The target is the divalent-cation tolerance protein CutA from a Nitrospinota bacterium.

Target sequence (residues unprefixed): MKDGRAFRVVLCTAGSEEEGARIAKSLVEQKLCACVNLAPGVRSFYRWEGAVQDDAEVLLIIKTTQEKLQALSDHLAEIHGYDVPEVLAIAVDQGSASYLEWLAESCAD

Starting antibody Fv (heavy chain H: and light chain L:, each numbered sequentially): VH: EVQLVESGGGLIQPGGSLRLSCAASGFTFSLYRISWVRQAPGKGLEWVSVIKVQGYTRYADSVKGRFTISRDNSKNTLYLQMSSLRAEDTAVYYCARLGGRHRPYWGQGTMVTVSS VL: DIQMTQSPFTLSASVGDRVTITCRASQSISKELNWYQQKPGKAPKLLIYAATKLDSGVPSRFSGSESGTDFTLTISSLQPEDFATYYCQQYDLYPYTFGQGTKVEIK

Backbone model:
């Protein structure tokens, strides 16, 4: 295991698998991340305008670098179908050497 | 109830400038993207511009470089600054809450006429 | 840009007729499609959102369906108050785009 603190896992949700896939492809094509896992079957409960919502969503698990984080966030704000999309970054502590090397290379301009 | 009320329309000469306003009420304005949509007399609907919650803007190609969308969340007001106006900009301009997974709402529109 | 091809442009029908209006998207738009009704001098009124969901207060004679990139608005039994122009609108990608409209006229 190698030091991974220059890398980020970003959690983001979308309203459909089709939207999630479109976002995922755009992020990878733009080199804003190395990889996106798309996990369907998410059921989200939250308060909005005074009422509790109950929505079906998909989860995007995005692997990127700290360096790309702001550009990734900006791109999501531009293309995401939600007004207030969930975008939360979690710092990686450690990762396998070969995976972190690939991740960094995949985000390189 | 959600309300969107446009104002600032009128008659203007080609090349002129005009600022439209949209007063919003009945929802938390700062948490929604808001669009301008226009309709020329006897024609269909054309999306003009959007401003998102984070402040990002997009424009239709037909108005890019001439129109500027903005918002003042403290006043619950959306703006469209129009400049270098042309006859083809003649339309009813609607303020509309579109997209974002929320029910769309439309104002009643304000008429802009660009004529010599 | 996503083109929305709406047909027919004009439709004449009698009260009680079943009316169908179609929109074809030039690419996949998921279910990100609205149907509007507009009467002269009025703002568009939402009928259907998310391709198939009926807006609150809209009569049940209105329905929406989808197949791939083809979307259909159906009025099961046309009423006198349904004289209007109907528009589809995609909200998947900017620029948001509308169909050209379908004017429904009573014979």
């Amino acid at each position: 295991m190698k030091d991974g603190r220059a890398f980020r896992v970003v959690l983001c949700t979308a309203g459909s698998e089709e939207e999630g896939a479109r976002i995922a492809k755009s992020l990878v094509e733009q080199k804003l991340c190395a990889c996106v896992n798309l996990a369907p079957g998410v059921r989200s409960f939250y308060r909005w305008e005074g009422a509790v919502q109950d929505d079906a969503e998909v989860l995007l698990i995005i692997k990127t670098t700290q360096e790309k984080l702001q550009a990734l966030s900006d791109h999501l704000a531009e293309i995401h179908g939600y007004d207030v999309p969930e975008v939360l970054a979690i710092a990686v502590d450690q990762g396998s050497a070969s995976y972190l090397e690939w991740l960094a290379e995949s985000c390189a301009d | 109830e959600v309300q969107l009320v446009e104002s600032g329309g009128g008659l203007i000469q080609p090349g002129g400038s005009l600022r439209l306003s949209c007063a919003a009420s009945g929802f938390t304005f700062s948490l929604y993207r808001i669009s301008w949509v226009r309709q020329a007399p006897g024609k269909g609907l054309e999306w003009v511009s959007v401003i998102k919650v984070q402040g990002y803007t997009r424009y239709a190609d037909s108005v890019k470089g001439r129109f500027t969308i903005s918002r003042d969340n403290s006043k619950n007001t959306l703006y469209l600054q129009m400049s270098s106006l042309r006859a083809e900009d003649t339309a009813v301009y609607y303020c509309a809450r579109l997209g974002g997974r929320h029910r769309p709402y439309w104002g009643q529109g304000t008429m802009v006429t660009v004529s010599s | 840009d996503i083109q929305m091809t709406q047909s027919p442009f004009t439709l004449s029908a009698s009260v009680g007729d079943r009316v169908t209006i179609t929109c074809r998207a030039s690419q996949s738009i998921s279910k990100e499609l609205n149907w509007y009704q507009q009467k002269p001098g009025k703002a568009p009124k939402l009928l259907i959102y998310a391709a198939t969901k009926l807006d609150s207060g809209v009569p049940s004679r209105f329905s929406g369906s989808e197949s791939g990139t083809d979307f259909t608005l159906t009025i099961s039994s046309l009423q006198p108050e349904d004289f209007a122009t109907y528009y589809c609108q995609q909200y998947d990608l900017y620029p948001y785009t509308f169909g050209q409209g379908t004017k429904v006229e009573i014979k």

Every structure and binding outcome here was computed, and none was measured.

## Variant 1

H:F27W + H:L31H + L:S30I gave a poorer predicted binder than the start. In the first CDR loops, H:Phe27 had grazed Glu49, H:Leu31 had rested on Trp48, and L:Ser30 had hydrogen-bonded to Glu18. Isoleucine cannot make that side-chain bond, but the variant could not be placed reliably, leaving the cause open.

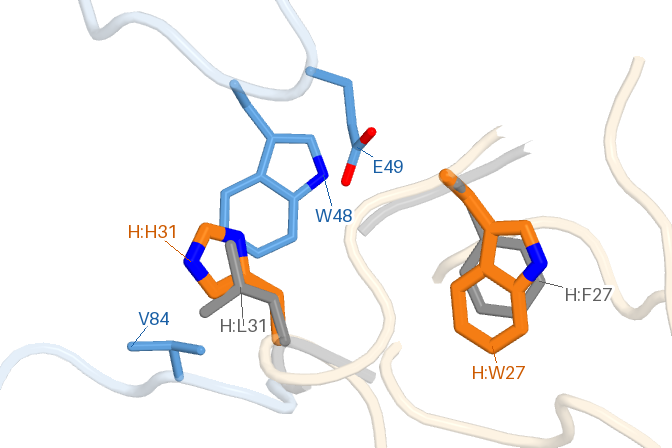
H:L31H and H:F27W near Trp48, Glu49 and Val84, with old side chains gray, new ones orange and target residues blue. The close-ups each come from a single predicted structure, whose polar contacts are dashed; the text counts only contacts that most of the models share.

## Variant 2

H:G99Q + L:D92Y + L:L93W underperformed the start in silico. H:Gln99 in CDR-H3 leaned on Asp83, and L:Trp93 in CDR-L3 reached Ile79 as well as Arg22. L:Tyr92 hydrogen-bonded to Arg22 but gave up the aspartate's salt bridge, which the extra bulk may not have repaid.

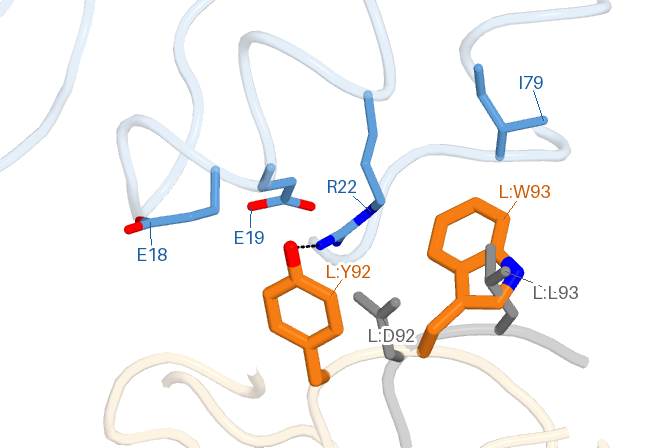
L:D92Y and L:L93W beside Glu18, Glu19, Arg22 and Ile79.

## Variant 3

H:S30N + L:I29V + L:E32S was a better predicted binder and became the running best. None of these CDR-H1 and CDR-L1 positions touched the target consistently before or after, so contacts did not explain the gain. Removing L:Glu32 may have eased repulsion from a largely acidic surface.

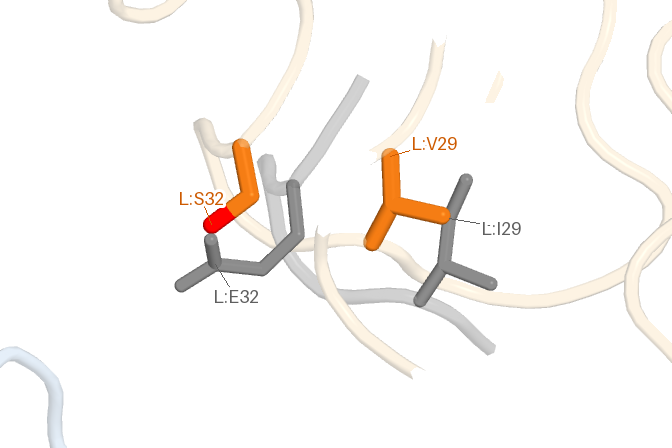
L:I29V and L:E32S, with no target residue close enough to draw.

## Variant 4

The predicted effect of H:F27M + H:Y32K + H:G99N on the running best was negative. H:Lys32 in CDR-H1 still touched Trp48 but lost the tyrosine's hydrogen bonds to Trp48 and Glu49, and H:Met27 made no lasting contact. H:Asn99 bonded to Asp83, while neighboring H:Gly100 lost its backbone bond to Gly81.

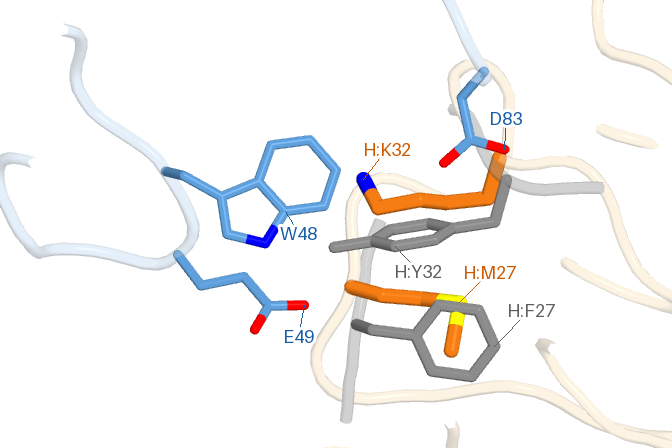
H:Y32K and H:F27M near Trp48, Glu49 and Asp83.

## Variant 5

H:G100A + H:H102N + L:D92L was expected to hurt badly. The swaps replaced the glycine bonded to Gly81, the CDR-H3 histidine that met Trp48 and Asp83, and the aspartate paired with Arg22. No dependable complex emerged, so the damage could not be assigned to any one swap.

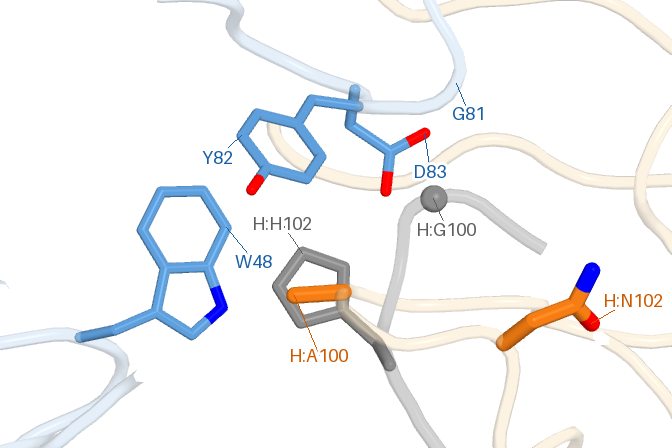
H:G100A and H:H102N overlaid on the earlier pose, near Trp48, Gly81, Tyr82 and Asp83.

## Variant 6

H:G100H + H:R101E + L:L93A was a far poorer predicted binder, with no trustworthy pose. H:Arg101 in CDR-H3 had formed salt bridges with Asp55 and Glu57 and lain against Tyr46 and Tyr82, where glutamate would probably be repelled. Histidine might also have crowded the backbone approach to Gly81, while alanine offered Arg22 less surface than leucine.

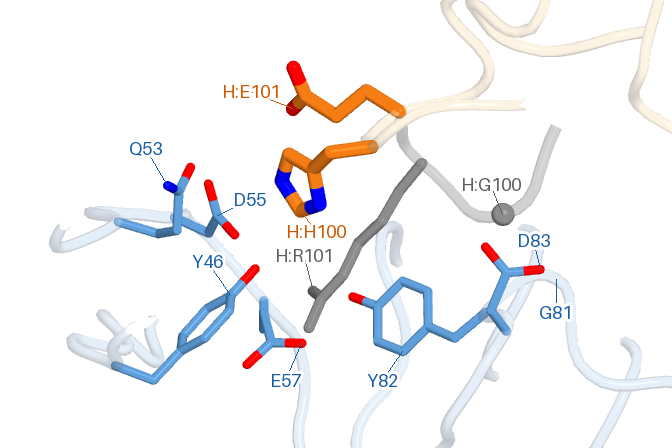
H:R101E and H:G100H overlaid on the earlier pose, near Tyr46, Asp55, Glu57, Gly81 and Tyr82.

## Variant 7

H:R33Q + L:S28L + L:S32R outperformed the running best in silico and replaced it. In CDR-L1, L:Arg32 reached Gly15 and formed a salt bridge with Glu19, while L:Leu28 traded a hydrogen bond to Glu18 for packing. H:Gln33 in CDR-H1 lost the salt bridge to Asp83 and bonds to the His80 and Tyr82 backbone, but kept hydrogen bonds to Gly81 and Asp83. The new charge pair plausibly helped, though it was not tested alone.

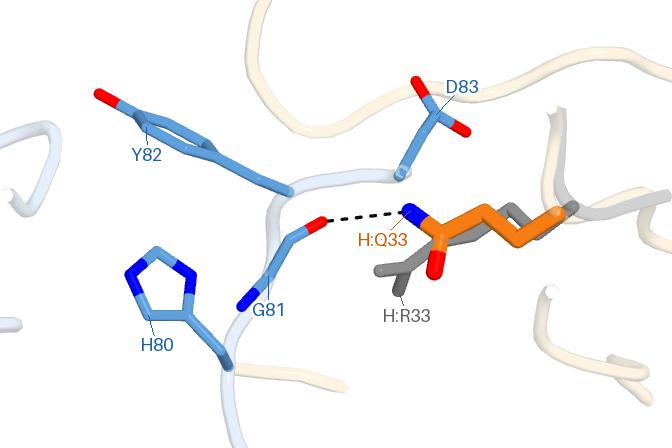
H:R33Q beside His80, Gly81, Tyr82 and Asp83.

## Variant 8

H:L31Y + H:R97Y + L:Y96S was expected to hurt. H:Tyr31 spanned both Trp48 and Val84, but H:Tyr97 in CDR-H3 exchanged a salt bridge with Glu49 for a hydrogen bond to Asp83. L:Ser96 in CDR-L3 lost a faint contact with Gly81, and the H:Gly100 bond to that residue also disappeared, suggesting a shifted loop.

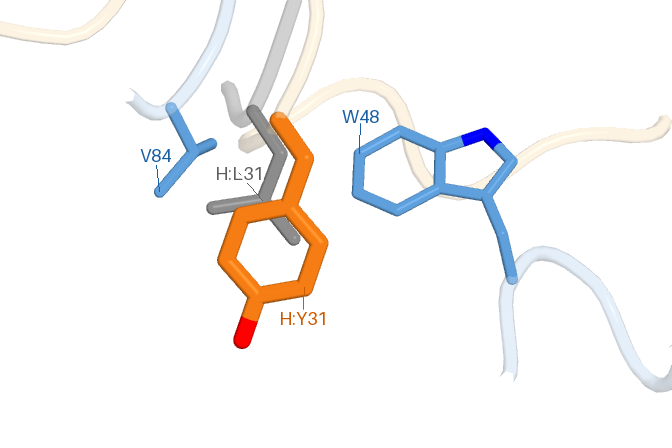
H:L31Y next to Trp48 and Val84.

## Variant 9

For H:R101I + H:H102R + L:R32K, the predicted effect was negative. L:Lys32 preserved the Glu19 salt bridge, and H:Arg102 kept most of the histidine's contacts with Tyr46 and Trp48. H:Ile101 touched Asp55 and Tyr82 but could not pair with Asp55 or Glu57, the likeliest cost.

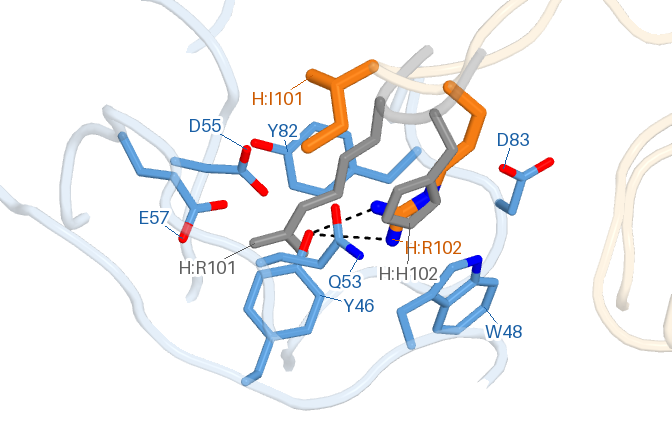
H:H102R and H:R101I among Tyr46, Trp48, Asp55, Glu57 and Tyr82.

## Variant 10

H:F27V + L:S30N + L:R32Q underperformed in silico. H:Val27 remained marginal, and L:Asn30 settled against Ser16. Neutral L:Gln32 bonded to the Gly15 backbone but lost the Glu19 salt bridge, consistent with a preference for positive charge there. H:Arg97 also switched from Glu49 to Asp83.

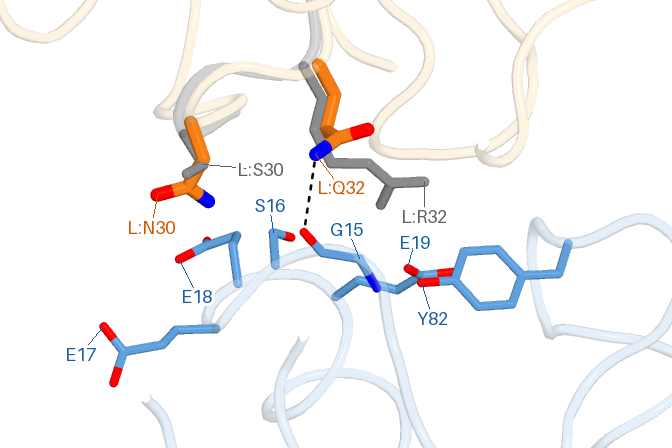
L:R32Q and L:S30N near Gly15, Ser16, Glu18 and Glu19.

## Variant 11

The predicted effect of H:V53T + L:S30L + L:D92N was strongly negative. H:Thr53 in CDR-H2 bonded to the Asp83 backbone, and L:Leu30 lay against Glu18. L:Asn92, though similar in shape to aspartate, lost the bonds to Ser16 and Arg22. The acid's salt bridge therefore seemed worth its uncomfortable closeness to Glu18.

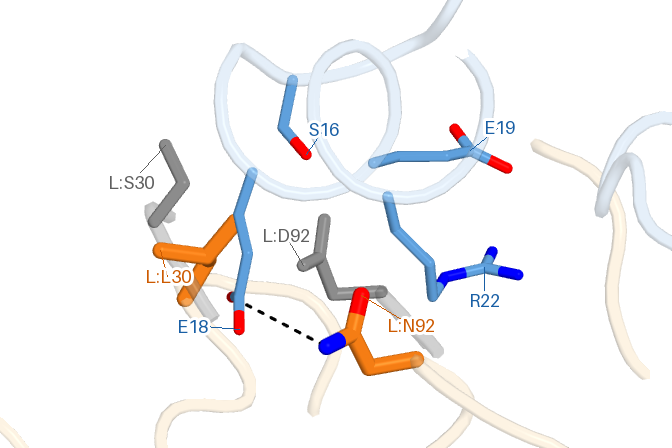
L:D92N and L:S30L near Ser16, Glu18, Glu19 and Arg22.

## Variant 12

H:Y56F + H:G99N + L:S30N made a poorer predicted binder, although H:Asn99 gained a hydrogen bond to Asp83 and L:Asn30 one to Glu18. In CDR-H2, H:Phe56 still covered Ala77 and Glu78 but lacked the hydroxyl that had bonded to the Asp74 backbone. That loss may have mattered, as may replacing flexible H:Gly99.

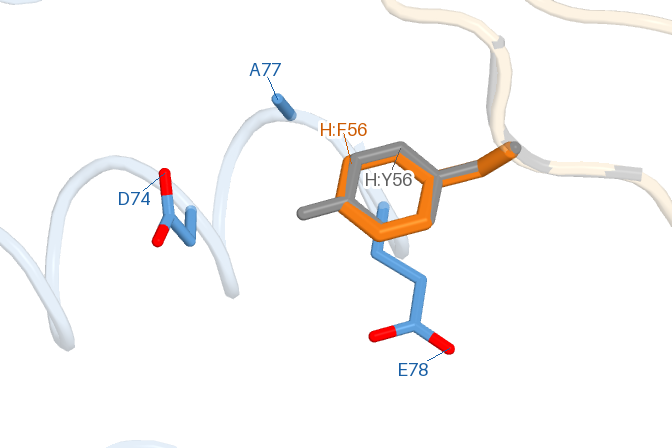
H:Y56F against Asp74, Ala77 and Glu78.

## Variant 13

H:Y32S + H:R101M + L:L28G was expected to hurt. H:Met101 retained packing with Tyr46 and Tyr82 but lost the salt bridges, suggesting that a long side chain needed the charge too. H:Ser32 no longer reached Trp48 or Glu49, and L:Gly28 only skimmed Glu18 and Arg22.

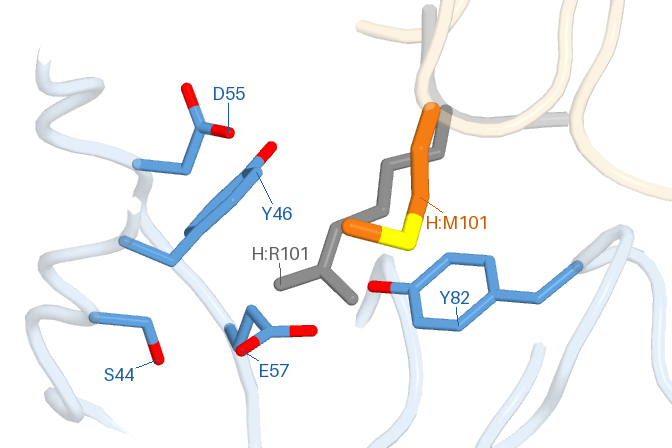
H:R101M among Tyr46, Asp55, Glu57 and Tyr82.

## Variant 14

In silico, H:K52R + L:D92H + L:L93Y underperformed the running best. H:Arg52 in CDR-H2 extended the lysine's backbone bonding from His80 to Ala77, Glu78 and Tyr82, and L:Tyr93 stayed against Arg22. L:His92 lay against Glu18 and Glu19 instead of pairing with Arg22, a loss that may have outweighed the added bonds.

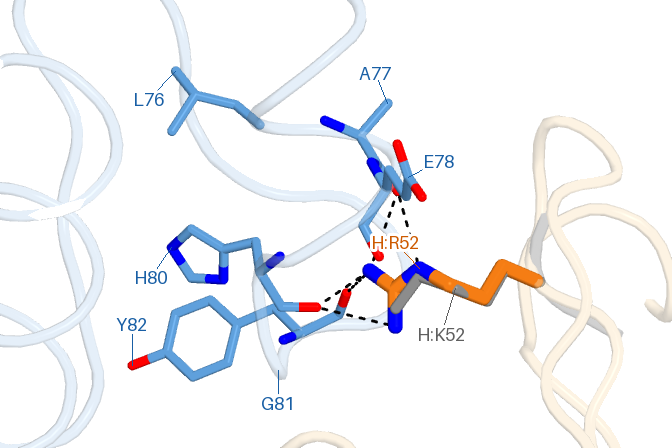
H:K52R near Ala77, Glu78, His80 and Tyr82.

## Variant 15

H:Q33R + L:R32K + L:D92L was a poorer predicted binder. Restoring H:Arg33 recovered the Asp83 salt bridge, and L:Lys32 held Glu19 while losing Gly15. L:Leu92 could only lie alongside Arg22, again pointing to the missing aspartate and leaving the better choice at H:33 unsettled.

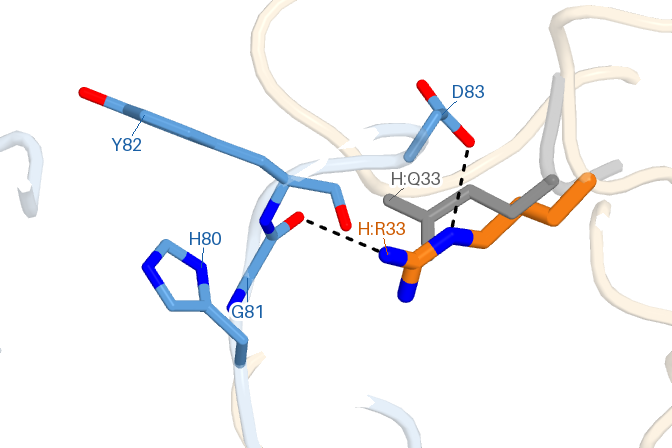
H:Q33R beside His80, Gly81, Tyr82 and Asp83.

## Variant 16

H:Y56L + H:R97Y + L:L28K had a negative predicted effect. H:Leu56 lost the Asp74 backbone bond, and L:Lys28 touched Glu18 without forming a salt bridge. As in variant 8, H:Tyr97 went to Asp83 instead of Glu49 and the bond between H:Gly100 and Gly81 vanished, hinting that this ring disturbed CDR-H3.

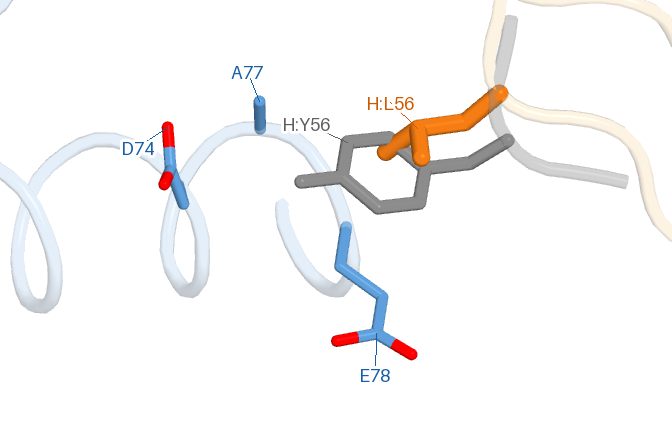
H:Y56L against Asp74, Ala77 and Glu78.

## Variant 17

H:R97K + H:R101T + L:L93E underperformed by a wide margin in silico. L:Glu93 gained a salt bridge with Arg22, but H:Lys97 only brushed Glu49 and short H:Thr101 retained just Tyr82. Losing the CDR-H3 arginines' charge pairs probably overwhelmed any light-chain gain.

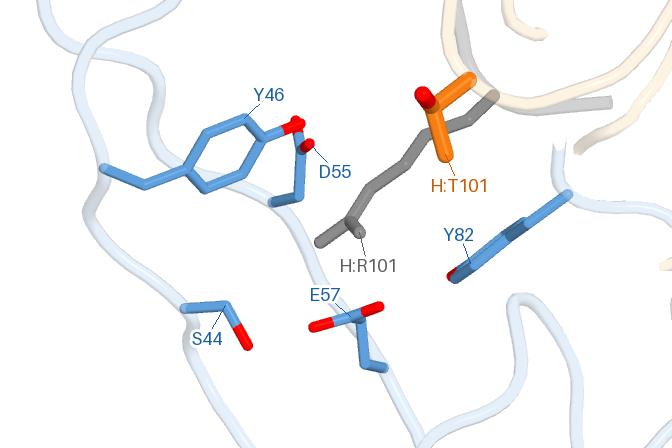
H:R101T near Tyr46, Asp55, Glu57 and Tyr82.

## Variant 18

H:R58Y + L:S30G + L:L93D was a better predicted binder and became the running best. H:Tyr58 in CDR-H2 bonded to the Glu78 backbone, where arginine had made no lasting contact, and L:Gly30 bonded to Glu18 through its own backbone. L:Asp93 added a salt bridge with Arg22, as glutamate had, but this time with CDR-H3 intact. H:Tyr32 lost its hydrogen bond to Trp48. Each swap added a polar contact, so none could take sole credit.

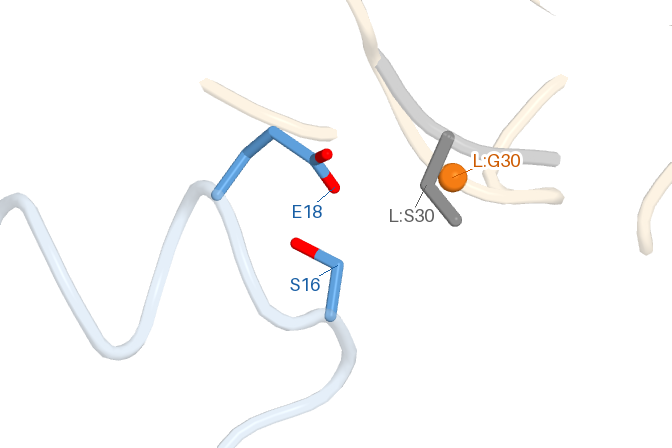
L:S30G beside Ser16 and Glu18.

## The final design

Variant 18, which carried forward the swaps of variants 3 and 7, was the best overall and a far better predicted binder than the start.

Final sequence: VH: EVQLVESGGGLIQPGGSLRLSCAASGFTFNLYQISWVRQAPGKGLEWVSVIKVQGYTYYADSVKGRFTISRDNSKNTLYLQMSSLRAEDTAVYYCARLGGRHRPYWGQGTMVTVSS VL: DIQMTQSPFTLSASVGDRVTITCRASQLVGKRLNWYQQKPGKAPKLLIYAATKLDSGVPSRFSGSESGTDFTLTISSLQPEDFATYYCQQYDDYPYTFGQGTKVEIK

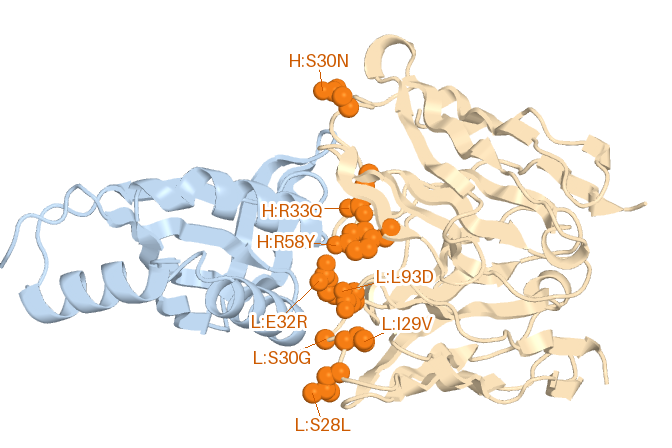
The whole final complex, with the target pale blue, the binder pale orange and side chains that differ from the start as orange spheres.

## What the predictions favored

Because swaps always came in groups, these preferences were inferred. The predictions favored matching the target's charges locally: H:Arg101 for Asp55 and Glu57, H:Arg97 for Glu49, and L:Arg32 for Glu19. Arg22 called for the opposite charge, supplied by L:Asp92 and L:Asp93.

Around Tyr46 and Trp48, the predictions favored rings that could both pack and hydrogen-bond, namely H:His102 and H:Tyr32. The exposed backbone from Asp74 to Asp83 suited the hydroxyls of H:Tyr56 and H:Tyr58, along with H:Lys52, H:Gln33 and the backbone of H:Gly100. Near Glu18, the best design used leucine at L:28 and glycine at L:30.

The changes to avoid were replacing H:Arg101, H:Arg97 or L:Asp92, stripping the hydroxyl from H:Tyr56 or the ring from H:Tyr32, and adding side chains at H:Gly99 or H:Gly100. Extra packing or hydrogen bonds elsewhere did not make up for those changes in the predictions.